Scientist: The target is a plasmid stabilization protein from Bacteroidota.

Target sequence: MGYKLITTPETEKDIDQAVKWYVNTHKQTAKRFIAELRDVQKYIYKNPKKIAVKYNNIHVAFLKKFPYGIHYTFNDNMITIVALFHTSENPQKWNKR

Starting minibinder: MTEEEVNELLMELLEDIIEDAEDEGSQLMYDFALRIGGSAIRLIKSDSPRMKDLRRRFERVVAEAEAMNQ

Backbone model:
Amino acid sequence: MGYKLITTPETEKDIDQAVKWYVNTHKQTAKRFIAELRDVQKYIYKNPKKIAVKYNNIHVAFLKKFPYGIHYTFNDNMITIVALFHTSENPQKWNKR
Amino acid sequence: MTEEEVNELLMELLEDIIEDAEDEGSQLMYDFALRIGGSAIRLIKSDSPRMKDLRRRFERVVAEAEAMNQ
């Protein structure tokens, strides 16, 4: 029995903005960004408890080569991805998610 | 990048996501990836036969994912 994983509407908007930005820059950079997003999400799915909590019950999985973090909660075998934020964002803004 | 180059890139990304979903068969693991695929669908400005095929395949993997969650 695996975990349930859902993505919030706010995160979907975050994804739209990031994808749009990268695909209009450099082809190879965009491909690497998307590949790392997918790899980090796969890591989250397999290891939701191993990544540190940053605020309340929100974990942040950072990409290694890009200035982004995937923000999620994990409760009752359910992973809820709540944001995809650029790491230059003020951490206090994260509390609004 | 030109509009055509952006469209080609987005179609490549969408196809990779579709192929992973078709090969793995587990939609719960791919929910986030399917949101990336949805973003690509919204950004592509092409109605080529390739794009029509990718849209059909993507809709099928999403429908299969939703059915398995019932």

Colleague: All structures and outcomes here are computed predictions, and none has been confirmed by experiment.

Scientist: Would Y30F in the binder be worth keeping?

Colleague: Not especially; predicted binding barely changes. Tyr30 only grazes the target's Lys42, and Phe30 brushes Gln41 and Lys42, so the hydroxyl seems to contribute little. The starting design remains the template, the best so far, on which each mutant is built.

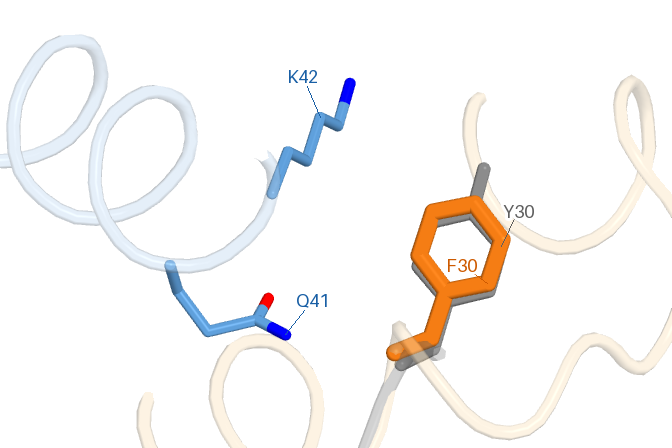
Y30F near the target's Gln41 and Lys42, with the old side chain gray, the new one orange and target residues blue. In every panel, a dashed line is a polar contact in that particular model; the text counts only contacts that most of the models share.

Scientist: Is the R42F mutant a stronger binder?

Colleague: No, it's predicted to be far weaker. Arg42, on the binder's second helix, forms salt bridges with the target's Glu12 and Asp16. With phenylalanine there, no reliable bound arrangement emerges, plausibly because an uncharged ring cannot complement that acidic patch.

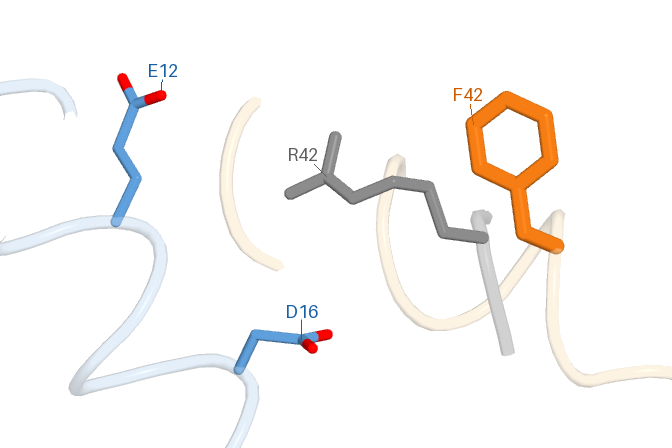
R42F with the target's Glu12 and Asp16.

Scientist: Is binding gained or reduced with D16Y?

Colleague: Reduced, in the prediction. The binder's Asp16, on the first helix, lies just within reach of the target's Arg38, while Tyr16 skims Ile34 and Ala35. Losing a negative charge near arginine may matter, but such faint contacts don't settle the cause.

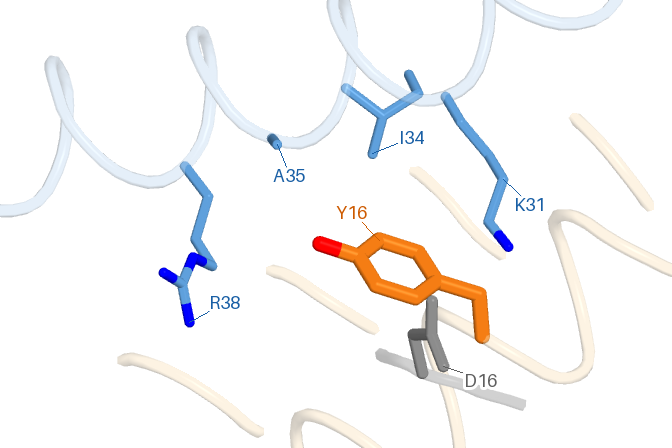
D16Y with the target's Lys31, Ile34, Ala35 and Arg38.

Scientist: Would I36P be worth adopting?

Colleague: No, modelled binding declines steeply. Ile36 rests against the target's hydrophobic Ile34 and Leu37, and the proline mutant has no dependable placement. Proline lacks the backbone hydrogen a helix needs, so it probably distorts the second helix as well as removing that packing.

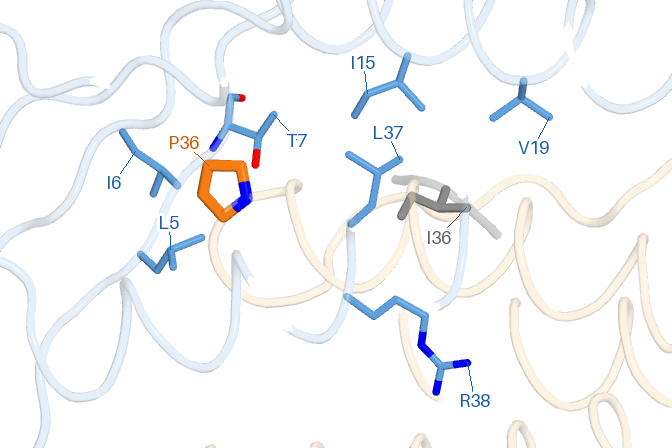
I36P laid onto the template's pose, with the target's Leu5, Ile6, Thr7, Ile15, Val19, Leu37 and Arg38.

Scientist: Does L10V make a stronger binder?

Colleague: No, a weaker one is predicted. Both side chains touch the target's Val23, although the binder's Ile17 loses contact with the target's Arg38. Valine is shorter and less comfortable in helices, so it may seat the first helix less well.

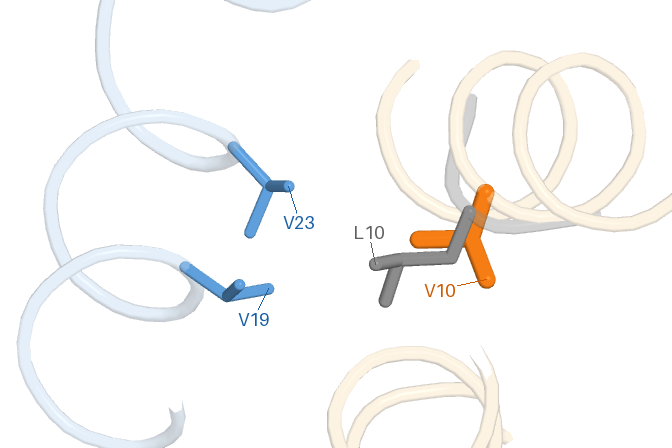
L10V with the target's Val19 and Val23.

Scientist: Is binding gained or reduced with L28F?

Colleague: Gained, according to the prediction. Leu28, early in the second helix, contacts the target's Lys4, whereas Phe28 lies against Gln41, Lys42 and Tyr45. A broad ring likely suits the tyrosine and the carbon stretches of those polar side chains. The binder's Glu24 also gains a salt bridge to the target's Lys42. This mutant becomes the template.

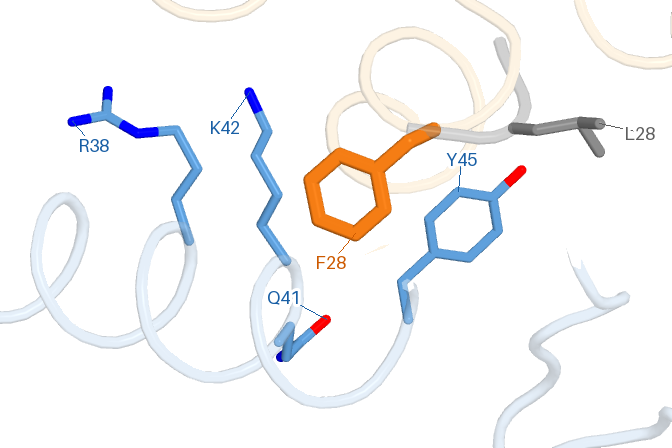
L28F with the target's Arg38, Gln41, Lys42 and Tyr45, the old binder laid onto the new pose.

Scientist: Would S39Q be worth keeping?

Colleague: No, predicted binding falls sharply. Ser39, on the second helix, hydrogen-bonds to the target's Asp16. Gln39 still touches that aspartate but makes no such bond, and the binder's Leu43 loses the target's Val19. The spacing seems to suit a short hydrogen-bond donor.

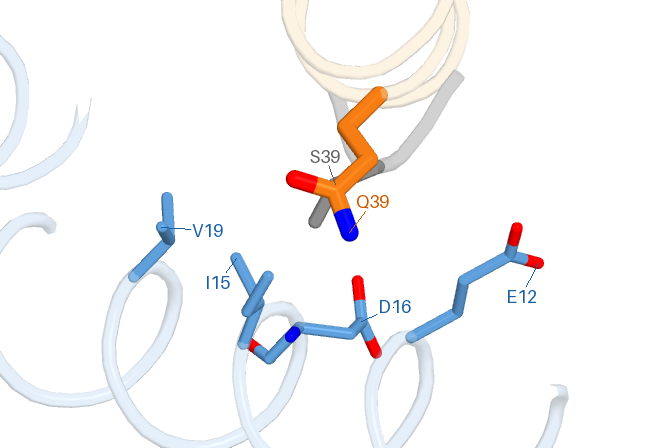
S39Q with the target's Glu12, Ile15, Asp16 and Val19.

Scientist: Is R42N a stronger binder?

Colleague: No, it's computed to be much weaker. In this template Arg42 pairs with the target's Asp16, while Asn42 makes no lasting contact. Since phenylalanine also fares badly, this position appears to need reach and positive charge, which a short polar group cannot supply.

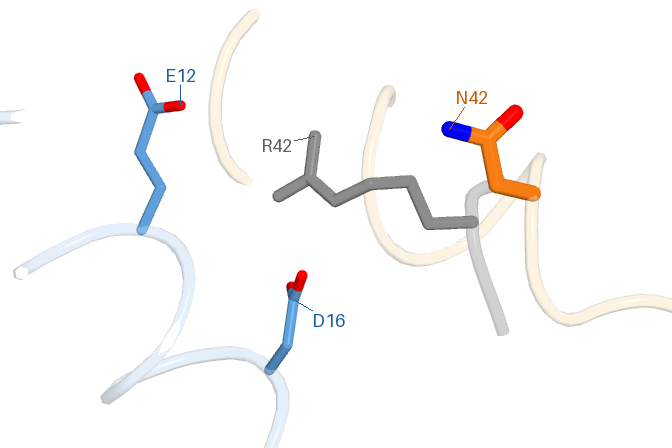
R42N with the target's Glu12 and Asp16.

Scientist: Is binding gained or reduced with F32L?

Colleague: Greatly reduced, in the model. Phe32 sits centrally, against the target's Ile34, Leu37, Arg38 and Gln41. Leu32 keeps Arg38 and Gln41 and adds Lys42, but gives up the hydrophobic pair. The binder's Glu24 also loses its salt bridge. Leucine is probably too small to fill the ring's space.

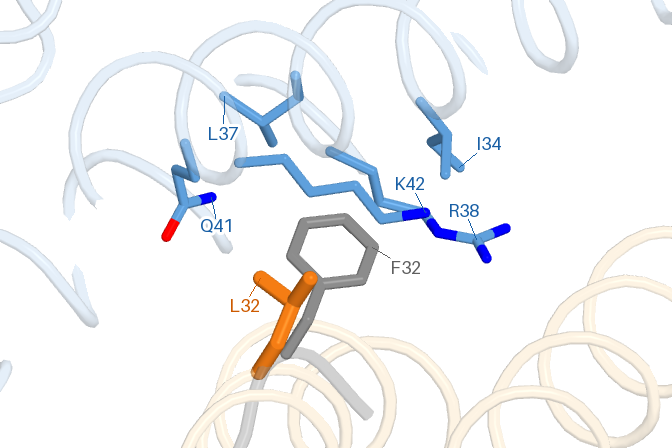
F32L with the target's Ile34, Leu37, Arg38, Gln41 and Lys42.

Scientist: Would N69A be worth adopting?

Colleague: Not especially; expected binding is about the same. Asn69, at the end of the third helix, hardly reaches the target's Lys4, and Ala69 has no persistent contact. There seems little to lose here, and the template keeps asparagine.

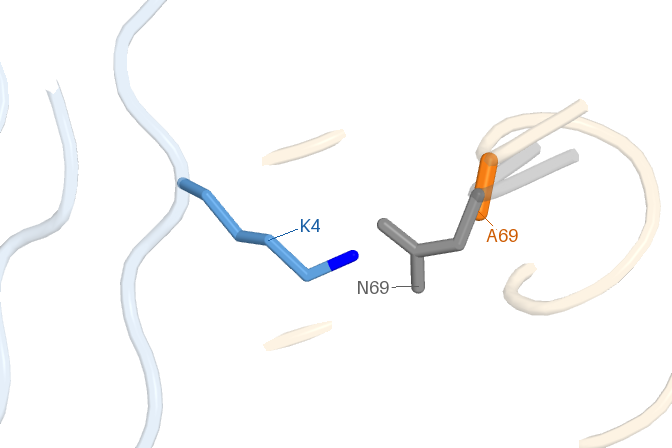
N69A with the target's Lys4.

Scientist: Is the L13E mutant a stronger binder?

Colleague: No, it's far weaker in the prediction. Leu13, on the first helix, leans on the target's Lys31. Glu13 touches Lys31 and Ile34 without forming a salt bridge, and the binder's Phe32 loses contact with that isoleucine. An unpaired charge beside a hydrophobic surface is likely costly.

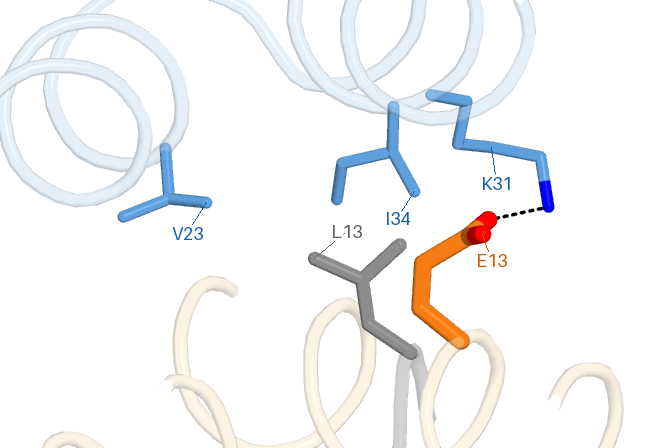
L13E with the target's Val23, Lys31 and Ile34.

Scientist: Is binding gained or reduced with E24R?

Colleague: The prediction is reduced binding. The swap replaces Glu24's salt bridge to the target's Lys42 with a positive charge close to that lysine. The binder shifts, and its Phe28 leaves the target's Gln41 and Lys42, which is consistent with repulsion.

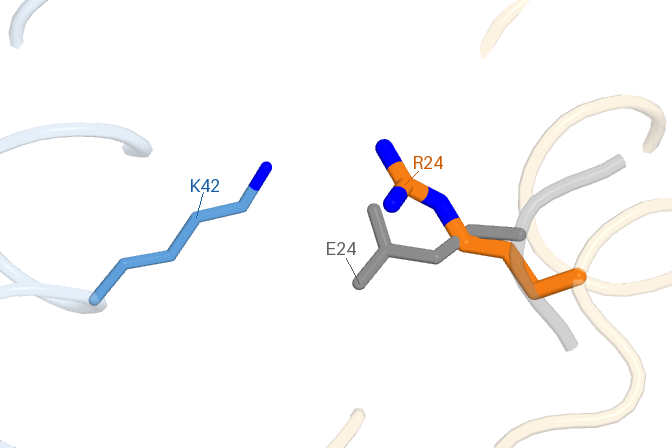
E24R with the target's Lys42.

Scientist: Would L9F be worth keeping?

Colleague: No, modelled binding declines. Leu9, on the first helix, meets the target's Val23 and Lys27, and Phe9 adds Ala30 and Lys31. However, the binder's Glu12 loses its salt bridge to the target's Lys27. The bulky ring may crowd out a useful neighboring interaction.

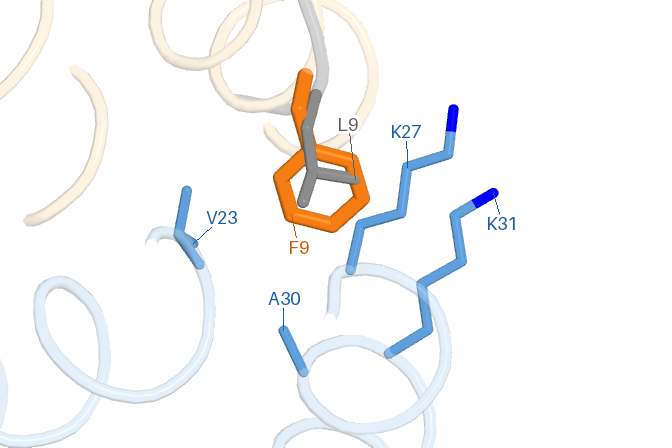
L9F with the target's Val23, Lys27, Ala30 and Lys31.

Scientist: Does S39P give a stronger binder?

Colleague: No, a much weaker one is predicted. Pro39 stays against the target's Asp16 but cannot donate serine's hydrogen bond, and it may strain the helix too. Glutamine also loses that bond, which points to the hydroxyl as important.

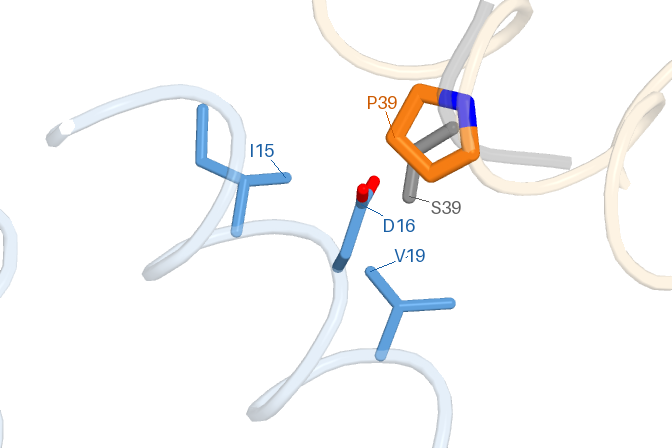
S39P with the target's Ile15, Asp16 and Val19.

Scientist: Is binding gained or reduced with I36W?

Colleague: Heavily reduced, by the prediction. Ile36 contacts the target's Ile34 in this template, and Trp36 extends to Ile15, Val19 and Leu37 as well. The contacts alone don't explain the drop, though tryptophan may be too large to fit comfortably. Together with proline's result, this suggests a preference for a medium-sized hydrophobic residue that tolerates a helix.

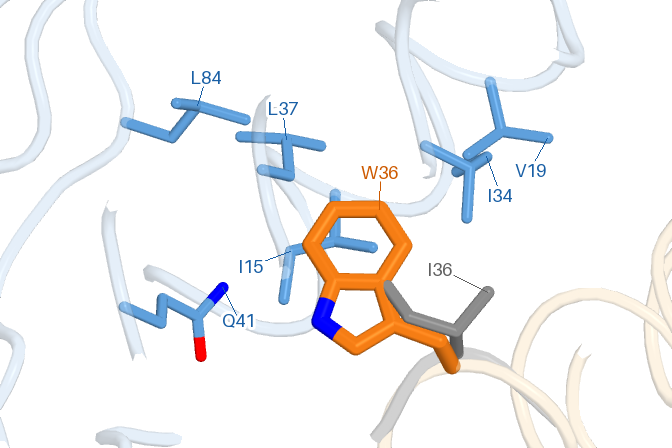
I36W with the target's Ile15, Val19, Ile34, Leu37, Gln41 and Leu84.

Scientist: Would R35I be worth adopting?

Colleague: Yes, predicted binding improves. Arg35, on the second helix, touches the target's Thr7 and hydrogen-bonds to Gln41. Ile35 gives up that bond and nestles against Leu5 and Thr7 on the target's strand. The binder's Phe28 now reaches the target's Leu5 and Arg38, and its Asp31 hydrogen-bonds to the backbone of that leucine. A compact nonpolar side chain seems to let the helix settle against the strand. This becomes the template, carrying L28F and R35I.

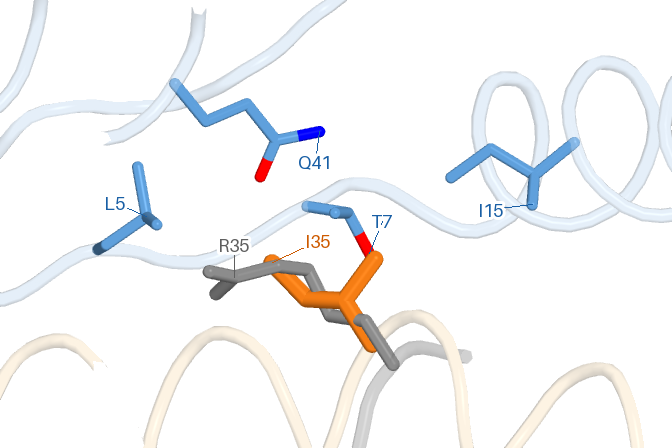
R35I with the target's Leu5, Thr7, Ile15 and Gln41.

Scientist: Is L43A a stronger binder?

Colleague: No, it's predicted to be weaker. Leu43 covers the target's Asp16, Val19 and Lys20, while Ala43 keeps no consistent contact. Farther back along the helix, the binder's Phe28 and Asp31 lose the target's Leu5, so leucine's reach may help hold the whole helix in place.

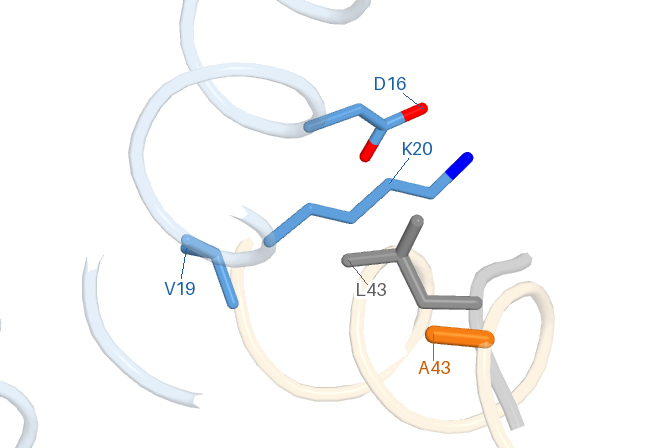
L43A with the target's Asp16, Val19 and Lys20.

Scientist: On this template, is binding gained or reduced with N69A?

Colleague: Neither; the prediction is essentially unchanged. Asn69 and Ala69 both touch the target's Lys4 here, so the amide again appears dispensable. The swap isn't carried forward.

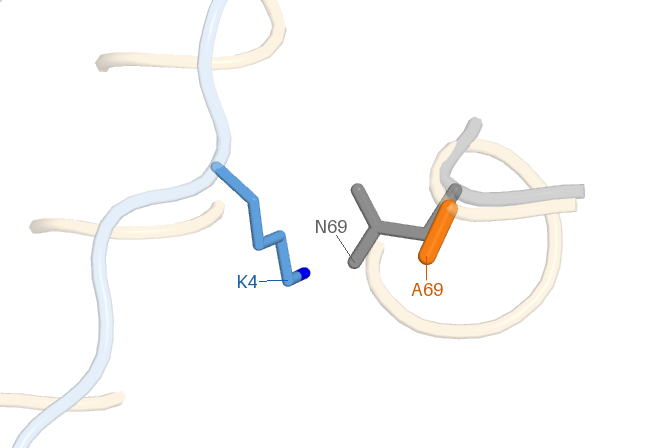
N69A with the target's Lys4.

Scientist: Would L9A be worth keeping?

Colleague: Not especially; computed binding barely moves, and leucine stays. Ala9 retains the target's Lys27 but loses Val23, while the binder's Asp16 gains a salt bridge to the target's Lys31, perhaps compensating. Given phenylalanine's result on the earlier template, this position seems to tolerate trimming better than added bulk.

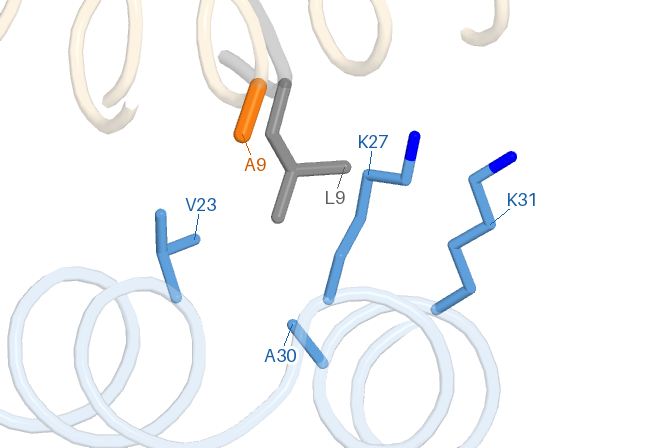
L9A with the target's Val23, Lys27, Ala30 and Lys31.

Scientist: Which design is best overall?

Colleague: The one carrying L28F and R35I, which is predicted to bind better than the start and has a confidently modelled interface.

Its sequence: MTEEEVNELLMELLEDIIEDAEDEGSQFMYDFALIIGGSAIRLIKSDSPRMKDLRRRFERVVAEAEAMNQ

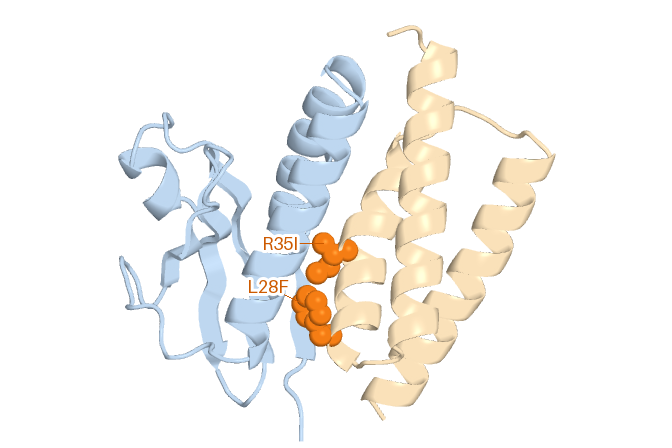
The whole final complex, with the target pale blue, the binder pale orange and the side chains changed by L28F and R35I as orange spheres.

Scientist: What does this target want from a binder?

Colleague: The predictions favor an interface carried mainly by the binder's second helix. They favor aromatic rings at 28, against the target's Gln41, Lys42 and Tyr45, and at 32, against Leu37 and Arg38. Isoleucine suits 35, facing the strand's Leu5 and Thr7, and 36, facing Ile34, while leucine at 43 covers Val19. The target's acidic Glu12 and Asp16 are best met by arginine at 42, with serine at 39 hydrogen-bonding to the aspartate.

On the first helix, the predictions favor leucines at 10 and 13 and acidic residues at 16 and 24, near the target's basic side chains. Positions 30 and 69 tolerate the modest swaps tried, and 9 tolerates alanine. They disfavor proline in the second helix, extra bulk at 9, 36 or 39, smaller side chains at 10, 32 or 43, a neutral residue at 42, glutamate at 13 and positive charge facing the target's Lys42. Touching more of the target is not enough to improve predicted binding; size and charge have to suit the local surface.